The starting design was an antibody Fv directed against the ribosomal processing cysteine protease Prp. All structures and outcomes described here were computed, and none was tested experimentally.

Target: MKRSRSPKPARSPLLVLFQRQARDIVAFEVRGHAGFAPAGSDLVCAAVSALVLASAEGLKRHCAAHAVVLDSGERYQLTLPEGGGSAAQAVLKTMLTGLRAVGRAYPGYMRIRQARLLPTGSRERPKKRRSRAV

Starting design: VH: QVQLQQSGAELVKPGASVKISCKASGVTSTSYIFNWVKQRPGKGLEWIGQIDLRKGRINYNGKFKGKATLTADKSSSTAYMQLSSLSSEDSAVYFCARHSSSRSRGPFEYWGQGTSVTVSS VL: DIQMTQTTSSLSASLGDRVTISCRASQDLFLLANWYQQKPDGTVKLLIYYALKLASGVPSRFSGSGSGTDYSLTISNLEQEDIATYFCQQNFVKNSTFGGGTKLEIK

In silico complex, binder last:
């Protein structure tokens, strides 16, 4: 695969947010535009769209996963309220791997973030337990 | 069609305990998770906790831990909530509600009729 | 806890009107917002789930919209039976929370 050297990174890169519950991806959102090239010829946006749409179809056709989807043109959001099992996680983690590859090929045109789903009143970090602390 | 029938109204004295029930009928095998919701007069809805009748797992809103105790009888498809050390703040209508699916993130599709608890001074 | 805010506590409208009830969450719900109707006799019924989907047996004059932190319930062609209090709910995180409710009255 040929890597392309892009011009200046976009001021407002494409934003991808994943929501996790433990190791599982339970939702993701893509918004904005990469700004690599004009609409219709933006390779970064095209690659991201292909990964997202293929993954969404894979969830529907191959994982029997019920997804709630919002596609407003400005934002694509997918949520798995019932979960999808290990097959759905494989699809979503593969999508994330692909998105990271796109991000490495086109630095500065995409930002990927992950957040954990934490209930109010719960702490994400477990208490420190060290063998010496016994 | 799932229906939830709750026990009748309770008039109780401060400091006492009360136990209210929620019996499911028409139950399919898809969900056994019961939620409890509090509504004080003229106020909104407040989630108390949930119990899974099949697995026995219980989750509480921390605000109600120590106040509410959730139990269940799987064989009769009945959930119970005991409220202890009752005070005037516990006077409310209490609802049981059940998910439309086997997972706790689903909407509360089925609701009981509510049980009024009045704590008299 | 995720806070759910319904800034309008009561609303008056005429039969046949289109009304919209708003709900704002303190963080993104990823469409895991629901709407409930509580009739004056106290009975509670699911109307809209996952922000957008109409529950079984609910008239098509009810609809849901929104995303992110902002969600709405719309009642078109208001009928007498729609006198009720309407609650939004998030079920995105473990401690589910409800909005304060919007009481709808008919003029």
């Amino acid at each position: 695969m040929k890597r392309s050297r892009s011009p200046k990174p976009a001021r407002s890169p494409l934003l991808v947010l994943f929501q996790r519950q433990a190791r599982d991806i339970v939702a993701f959102e893509v918004r904005g535009h990469a700004g690599f090239a004009p609409a219709g010829s933006d390779l970064v946006c095209a690659a991201v769209s292909a990964l997202v749409l293929a993954s969404a179809e894979g969830l529907k056709r191959h994982c029997a996963a019920h997804a709630v989807v919002l596609d407003s043109g400005e934002r694509y959001q997918l949520t798995l309220p019932e979960g999808g099992g290990s097959a759905a996680q494989a699809v979503l983690k593969t999508m994330l791997t692909g998105l990271r590859a796109v991000g490495r090929a086109y630095p500065g045109y995409m930002r990927i973030r992950q957040a954990r789903l934490l209930p109010t009143g719960s702490r994400e970090r477990p208490k420190k337990r060290r063998s010496r602390a016994v | 069609q799932v229906q939830l029938q709750q026990s009748g109204a309770e008039l109780v004295k401060p400091g006492a305990s009360v136990k209210i029930s929620c019996k499911a009928s028409g139950v399919t095998s898809t969900s056994y998770i019961f939620n409890w919701v509090k509504q004080r007069p003229g106020k909104g809805l407040e989630w108390i906790g949930q119990i899974d009748l099949r697995k026995g797992r219980i989750n509480y809103n921390g605000k109600f831990k120590g106040k509410a105790t959730l139990t269940a009888d799987k064989s009769s498809s009945t959930a119970y909530m005991q409220l202890s050390s009752l005070s005037s703040e516990d006077s409310a209508v209490y609802f049981c509600a059940r998910h439309s699916s086997s997972r706790s993130r689903g909407p509360f599709e089925y609701w009981g009729q509510g049980t009024s608890v009045t704590v008299s001074s | 806890d995720i806070q759910m805010t319904q800034t309008t506590s009561s609303l008056s409208a005429s039969l046949g009107d289109r009304v919209t009830i708003s709900c704002r969450a303190s963080q993104d719900l990823f469409l895991l917002a629901n709407w409930y109707q509580q009739k004056p006799d106290g009975t509670v019924k699911l109307l809209i789930y996952y922000a957008l989907k109409l529950a079984s047996g609910v008239p098509s004059r009810f609809s849901g919209s929104g995303s992110g932190t902002d969600y709405s319930l719309t009642i078109s062609n208001l009928e007498q039976e729609d006198i009720a209090t309407y609650f939004c709910q998030q079920n995105f995180v473990k401690n589910s929370t409800f909005g304060g409710g919007t009481k709808l009255e008919i003029k």

Residues are numbered sequentially along each chain, and those without a VH or VL label belong to the target. The Fv sat mainly on its light chain. CDR-L1 lay across the target's strands, with VL F30 and VL L31 on a partly hydrophobic surface and VL L32 reaching the loop at P81. VL D28 hydrogen-bonded to Q77 but lay close to the like charge of E29. VL Y50 and VL F92 flanked this patch, while CDR-H3 reached Q21 and E82. Each mutant was compared with the template, the best design up to that point.

## VH R105E

VH R105, in CDR-H3, hydrogen-bonded to Q21. Replacing it with glutamate gave a mutant that ranked worse and could not be placed reliably on the target. The charge reversal may have been unfavorable near the acidic E82.

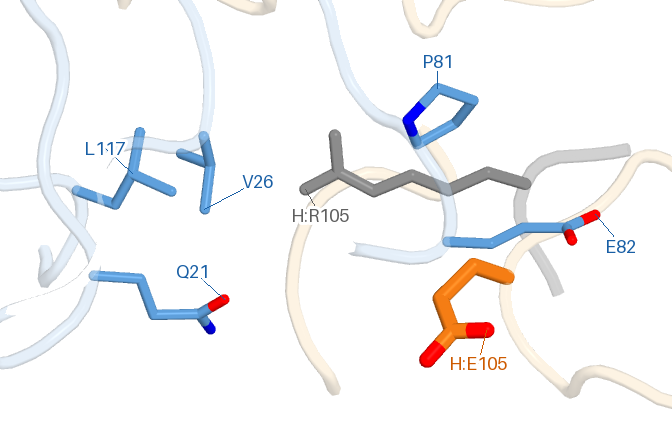
VH R105E near target Q21, P81 and E82, with the old side chain in gray, the new one in orange and target residues in blue. Throughout, dashed lines are the polar contacts of just the one model drawn; the discussion ignores those that don't recur across predictions.

## VL F30D/L31V

VL F30 packed against L17, Q19, A27, F28, Q77 and T79, and its backbone hydrogen-bonded to T79. VL L31 touched V68, L70 and Q77. The double mutant was predicted to bind worse, and its position was uncertain. Exchanging a ring for a carboxylate and shortening the neighboring leucine probably both cost nonpolar packing, although their effects were not separated.

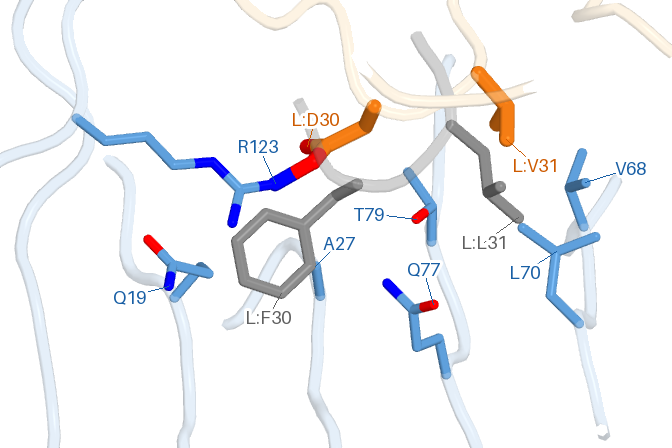
VL F30D/L31V near target Q19, A27, V68, L70, Q77 and T79.

## VL L31T/F92L

This pair changed VL L31, over V68, L70 and Q77, together with VL F92, which rested on Q19 and L117 from CDR-L3. The modelled interaction got weaker, and no dependable binding mode emerged. Both replacements were smaller, so either may have left a hydrophobic contact unfilled.

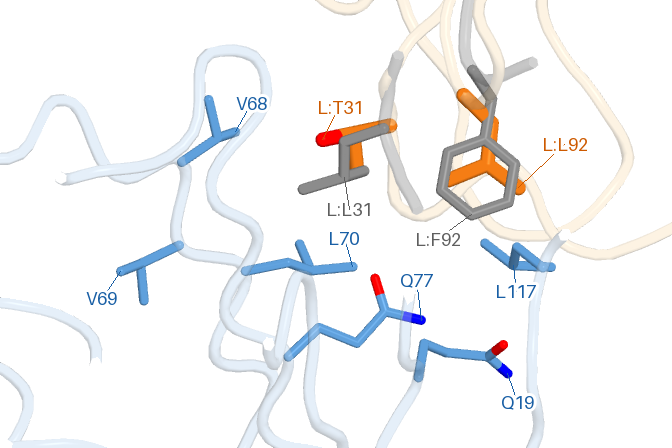
VL L31T/F92L near target Q19, V68, L70 and L117.

## VL F30W

Tryptophan replaced VL F30, which lay on the strand surface formed by L17, Q19, A27, F28, Q77 and T79. The mutant ranked better and became the template. VL W30 kept the backbone hydrogen bond to T79 and most of the packing, exchanging side-chain contact with T79 for contact with E29. The broader indole probably covered this surface more fully.

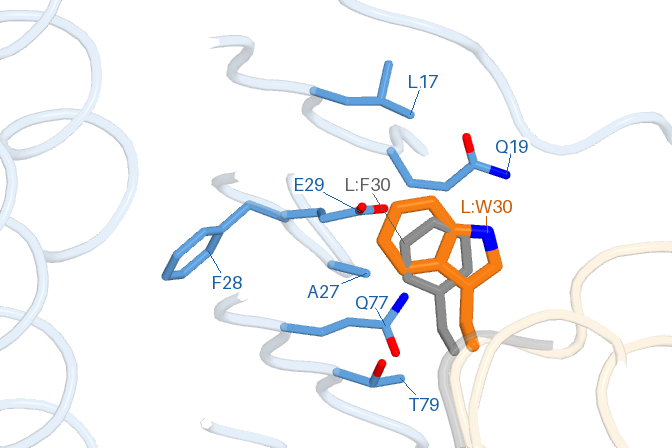
VL F30W among target L17, Q19, A27, F28, E29, Q77 and T79.

## VL L31E/L32A

In the new template, VL L31 packed on V68 and L70, and VL L32 on T79 and P81. With glutamate and alanine in their places, the design ranked far worse and had no well-defined pose. A charge against aliphatic side chains and the loss of packing on proline were both plausible causes.

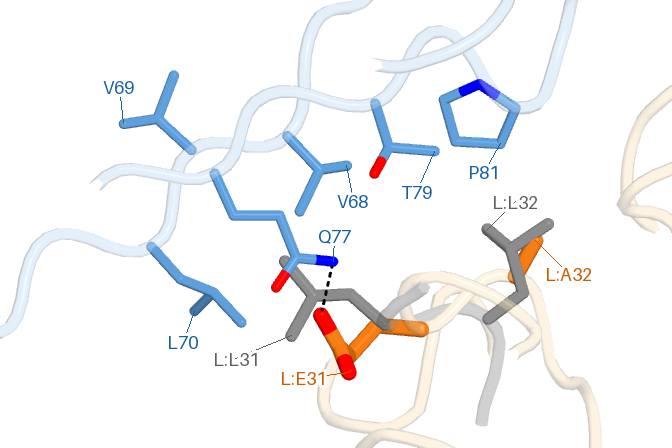
VL L31E/L32A near target V68, L70, T79 and P81.

## VH S104A

VH S104, in CDR-H3, made a backbone hydrogen bond to E82. Alanine left the ranking about the same, and the template was kept. VH A104 had no persistent target contact, and a hydrogen bond from VL S67 to R75 also disappeared, suggesting that neither bond was essential.

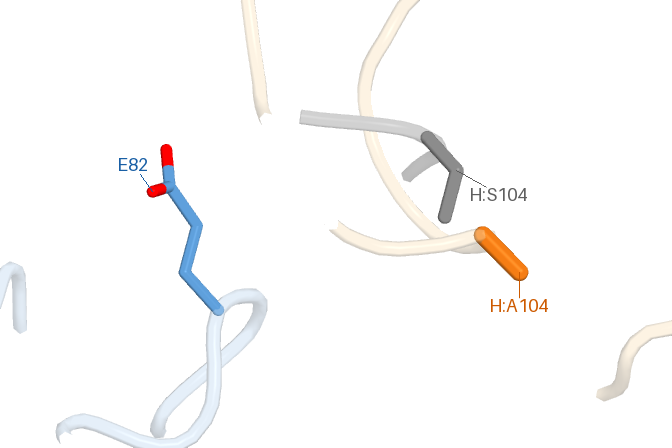
VH S104A beside target E82.

## VL Y50N

Asparagine replaced VL Y50, the CDR-L2 ring lying on V68 and P81. Predicted binding was essentially unchanged, and the substitution was not retained. VL N50 touched only V68, and the Fv shifted. VL D28 gained a hydrogen bond to Q77, while the bonds from VL W30 to T79 and VL S67 to R75 were lost. The rearrangement may have compensated for the missing ring.

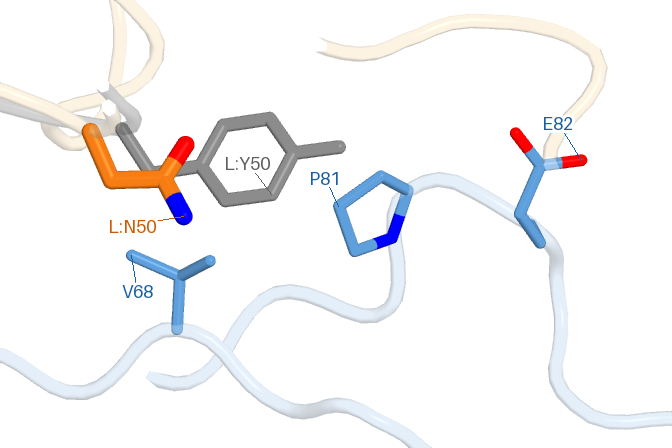
VL Y50N near target V68, P81 and E82.

## VH S104E/VL L31Y

These substitutions altered VH S104, whose backbone bonded to E82, and VL L31, which covered V68 and L70. The mutant ranked worse. VH E104 only grazed Q21, whereas VL Y31 kept the leucine's partners. R75 lost its hydrogen bond with VL S67 and formed a salt bridge with VL D28. Since alanine had given up the E82 bond harmlessly, the added charge or the bulkier ring was a likelier cause.

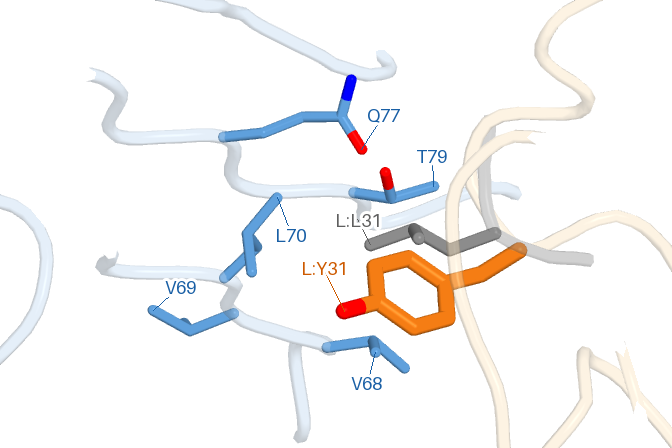
VL L31Y near target V68, L70, Q77 and T79.

## VL Y50I

Isoleucine was next tried in place of VL Y50, over V68 and P81. This mutant was predicted to bind far worse, and its placement was unreliable. Because asparagine had been tolerated, loss of the ring alone could not explain the result. The β-branched shape may have fitted poorly.

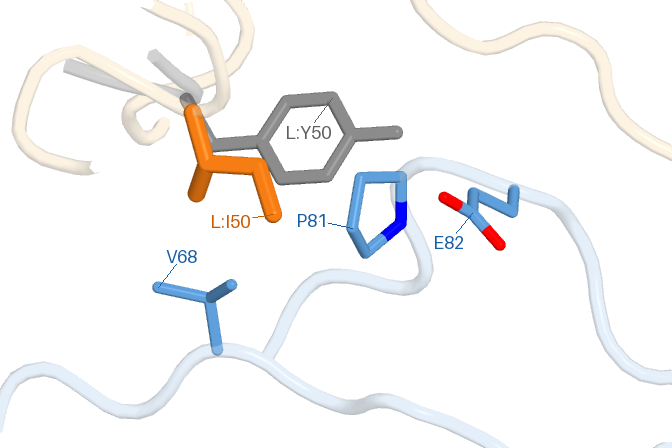
VL Y50I near target V68, P81 and E82.

## VH R103G

VH R103, in CDR-H3, packed against E82. With glycine there, the modelled interaction got much stronger, and the mutant became the template. VH G103 only brushed P81 and E82, but the Fv moved. VH R105 now packed on P81, and VL D28 gained a salt bridge to R75 and a hydrogen bond to Q77. The bonds from VL W30 to T79 and VL S67 to R75 were lost. Despite its complementary charge, the arginine had probably obstructed a better fit, which glycine's small size or flexibility allowed.

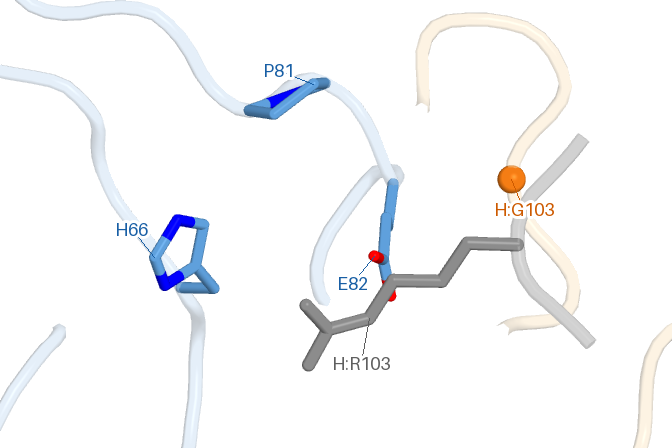
VH R103G near target H66, P81 and E82.

## VL A33L

VL A33, at the end of CDR-L1, made no lasting contact with the target. The leucine mutant ranked about the same and was not carried forward. VL L33 did not engage the target either, so its extra bulk apparently added nothing to the interface.

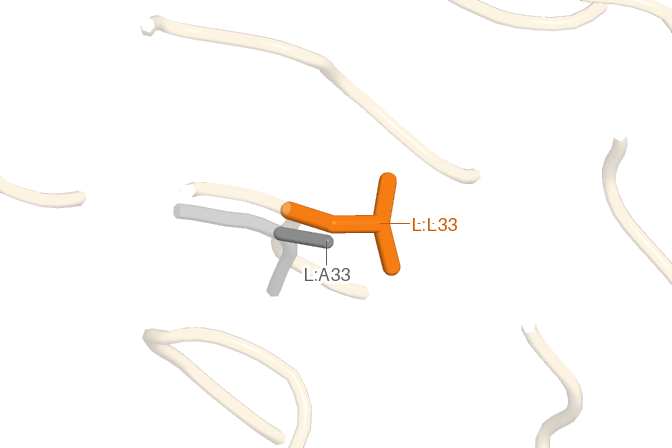
VL A33L, with no target residue close enough to be drawn.

## VH R57E

This substitution reversed the charge of VH R57, a CDR-H2 residue with no stable target contact. The modelled interaction hardly changed, and the template stood. VH E57 made only glancing contact with R125, probably too peripheral for the opposite charges to matter.

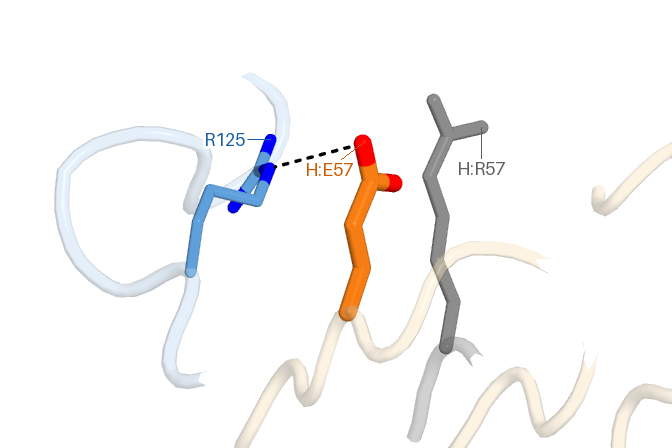
VH R57E beside target R125.

## VL N91T/K94L

In CDR-L3, VL N91 had no consistent target contact, while VL K94 packed on P119. The double mutant was predicted to bind better and became the template. VL T91 remained out of contact, and VL L94 stayed on P119. New hydrogen bonds joined VL D1 to T120 and VL Y50 to E82, while VH R105 lost its bond to Q21. Leucine may have suited the nonpolar proline ring better than lysine, but threonine could equally have helped by adjusting the loop.

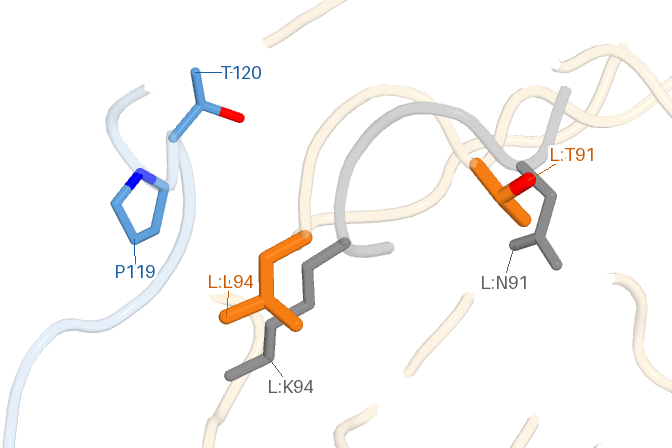
VL N91T/K94L near target P119 and T120.

## VH G103R

Arginine was restored in place of VH G103, which lay lightly against P81 and E82. The design ranked far worse. VH R103 again packed on E82, but VH Y60 lost its contact with E124, and VL D1 its bond to T120. This supported the inference that bulk here disturbed the seating of the whole Fv.

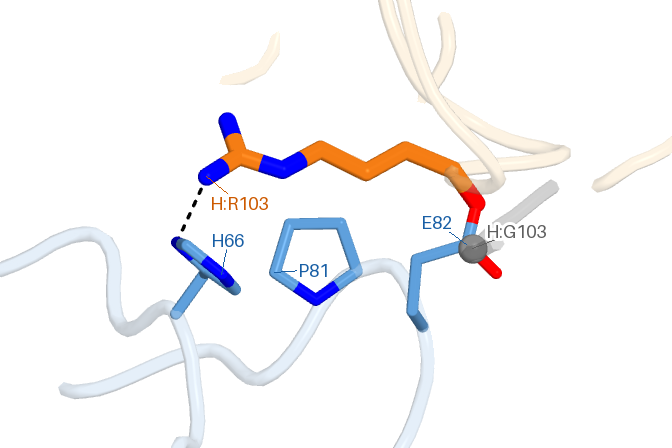
VH G103R near target H66, P81 and E82.

## VH G103I/VL Y50T

VH G103 only skimmed P81 and E82, whereas VL Y50 now packed on H66, V68, P81 and E82 and hydrogen-bonded to E82. Changing both made the modelled interaction much weaker. VH I103 packed on H66, P81 and E82, with a backbone bond to E82, but VL T50 retained only V68. VH Y60 gained a hydrogen bond to E124, while those from VH S101 to E82 and VL D1 to T120 were lost. Crowding at VH 103 and β-branching at VL 50 both fitted earlier results, so neither could be singled out.

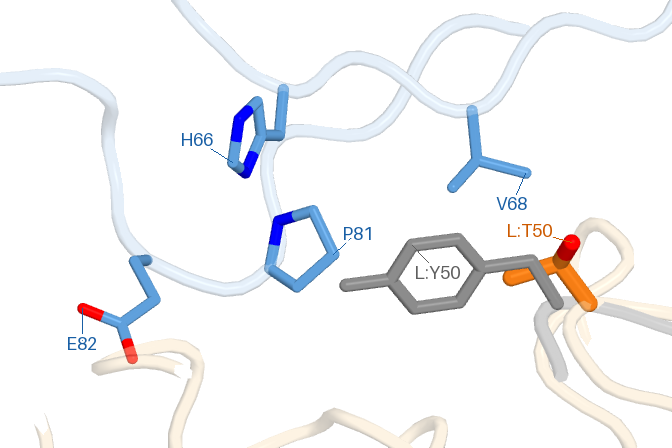
VL Y50T near target H66, V68, P81 and E82.

## VL L31I

VL L31, packed on V68 and L70, was exchanged for its isomer. The mutant was predicted to bind far worse. VL I31 touched V68 but no longer L70, and the bond from VL D1 to T120 was lost. With size and hydrophobicity conserved, leucine's shape and reach appeared to be what mattered.

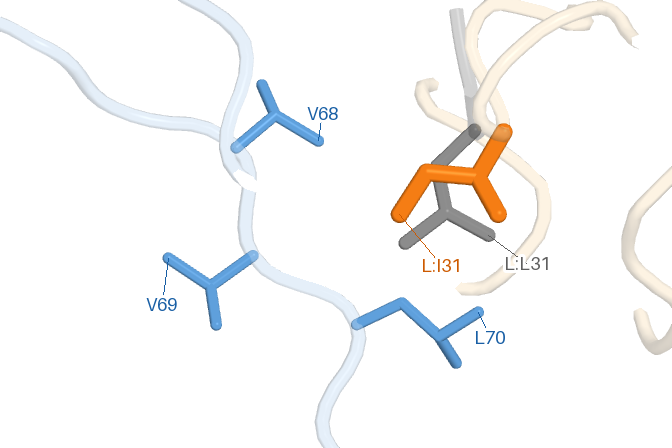
VL L31I near target V68, V69 and L70.

## The final design and the target's preferences

The best design combined VH R103G with VL F30W/N91T/K94L. It ranked far better than the start, and its interface was predicted with confidence.

Final design: VH: QVQLQQSGAELVKPGASVKISCKASGVTSTSYIFNWVKQRPGKGLEWIGQIDLRKGRINYNGKFKGKATLTADKSSSTAYMQLSSLSSEDSAVYFCARHSSSGSRGPFEYWGQGTSVTVSS VL: DIQMTQTTSSLSASLGDRVTISCRASQDLWLLANWYQQKPDGTVKLLIYYALKLASGVPSRFSGSGSGTDYSLTISNLEQEDIATYFCQQTFVLNSTFGGGTKLEIK

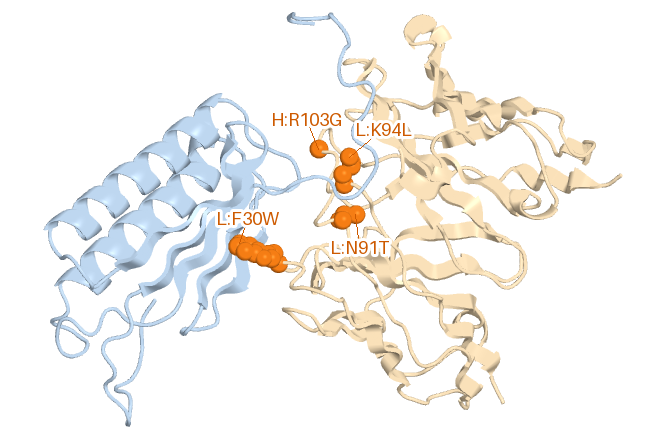
The final complex, with the target in pale blue, the binder in pale orange and side chains that differ from the start as orange spheres.

The predictions favored a light chain closely fitted to the target's strands. Tryptophan was preferred at VL 30, over Q19, A27, F28, E29 and Q77, and leucine at VL 31, spanning V68 and L70. VL L32 on V68, T79 and P81, VL F92 on L117 and VL L94 on P119 extended the hydrophobic contact, although none was tested alone. At the P81–E82 loop, the favored arrangement was glycine at VH 103, arginine at VH 105 and tyrosine at VL 50, where asparagine had been tolerated in an earlier template. Polar contacts surrounded this core, including VL D28 with R75 and Q77, VL K53 with H66, VH S101 with E82, VL D1 with T120, and VH Y60 and VH K65 with S122 and E124.

The predictions disfavored bulk at VH 103, glutamate at VH 105, β-branched residues at VL 50, and every mutant that replaced VL L31. The substitutions at VL 33 and VH 57, outside the core, made little difference. Overall, they favored side chains shaped to the nonpolar surface and enough room beside E82 for the Fv to settle.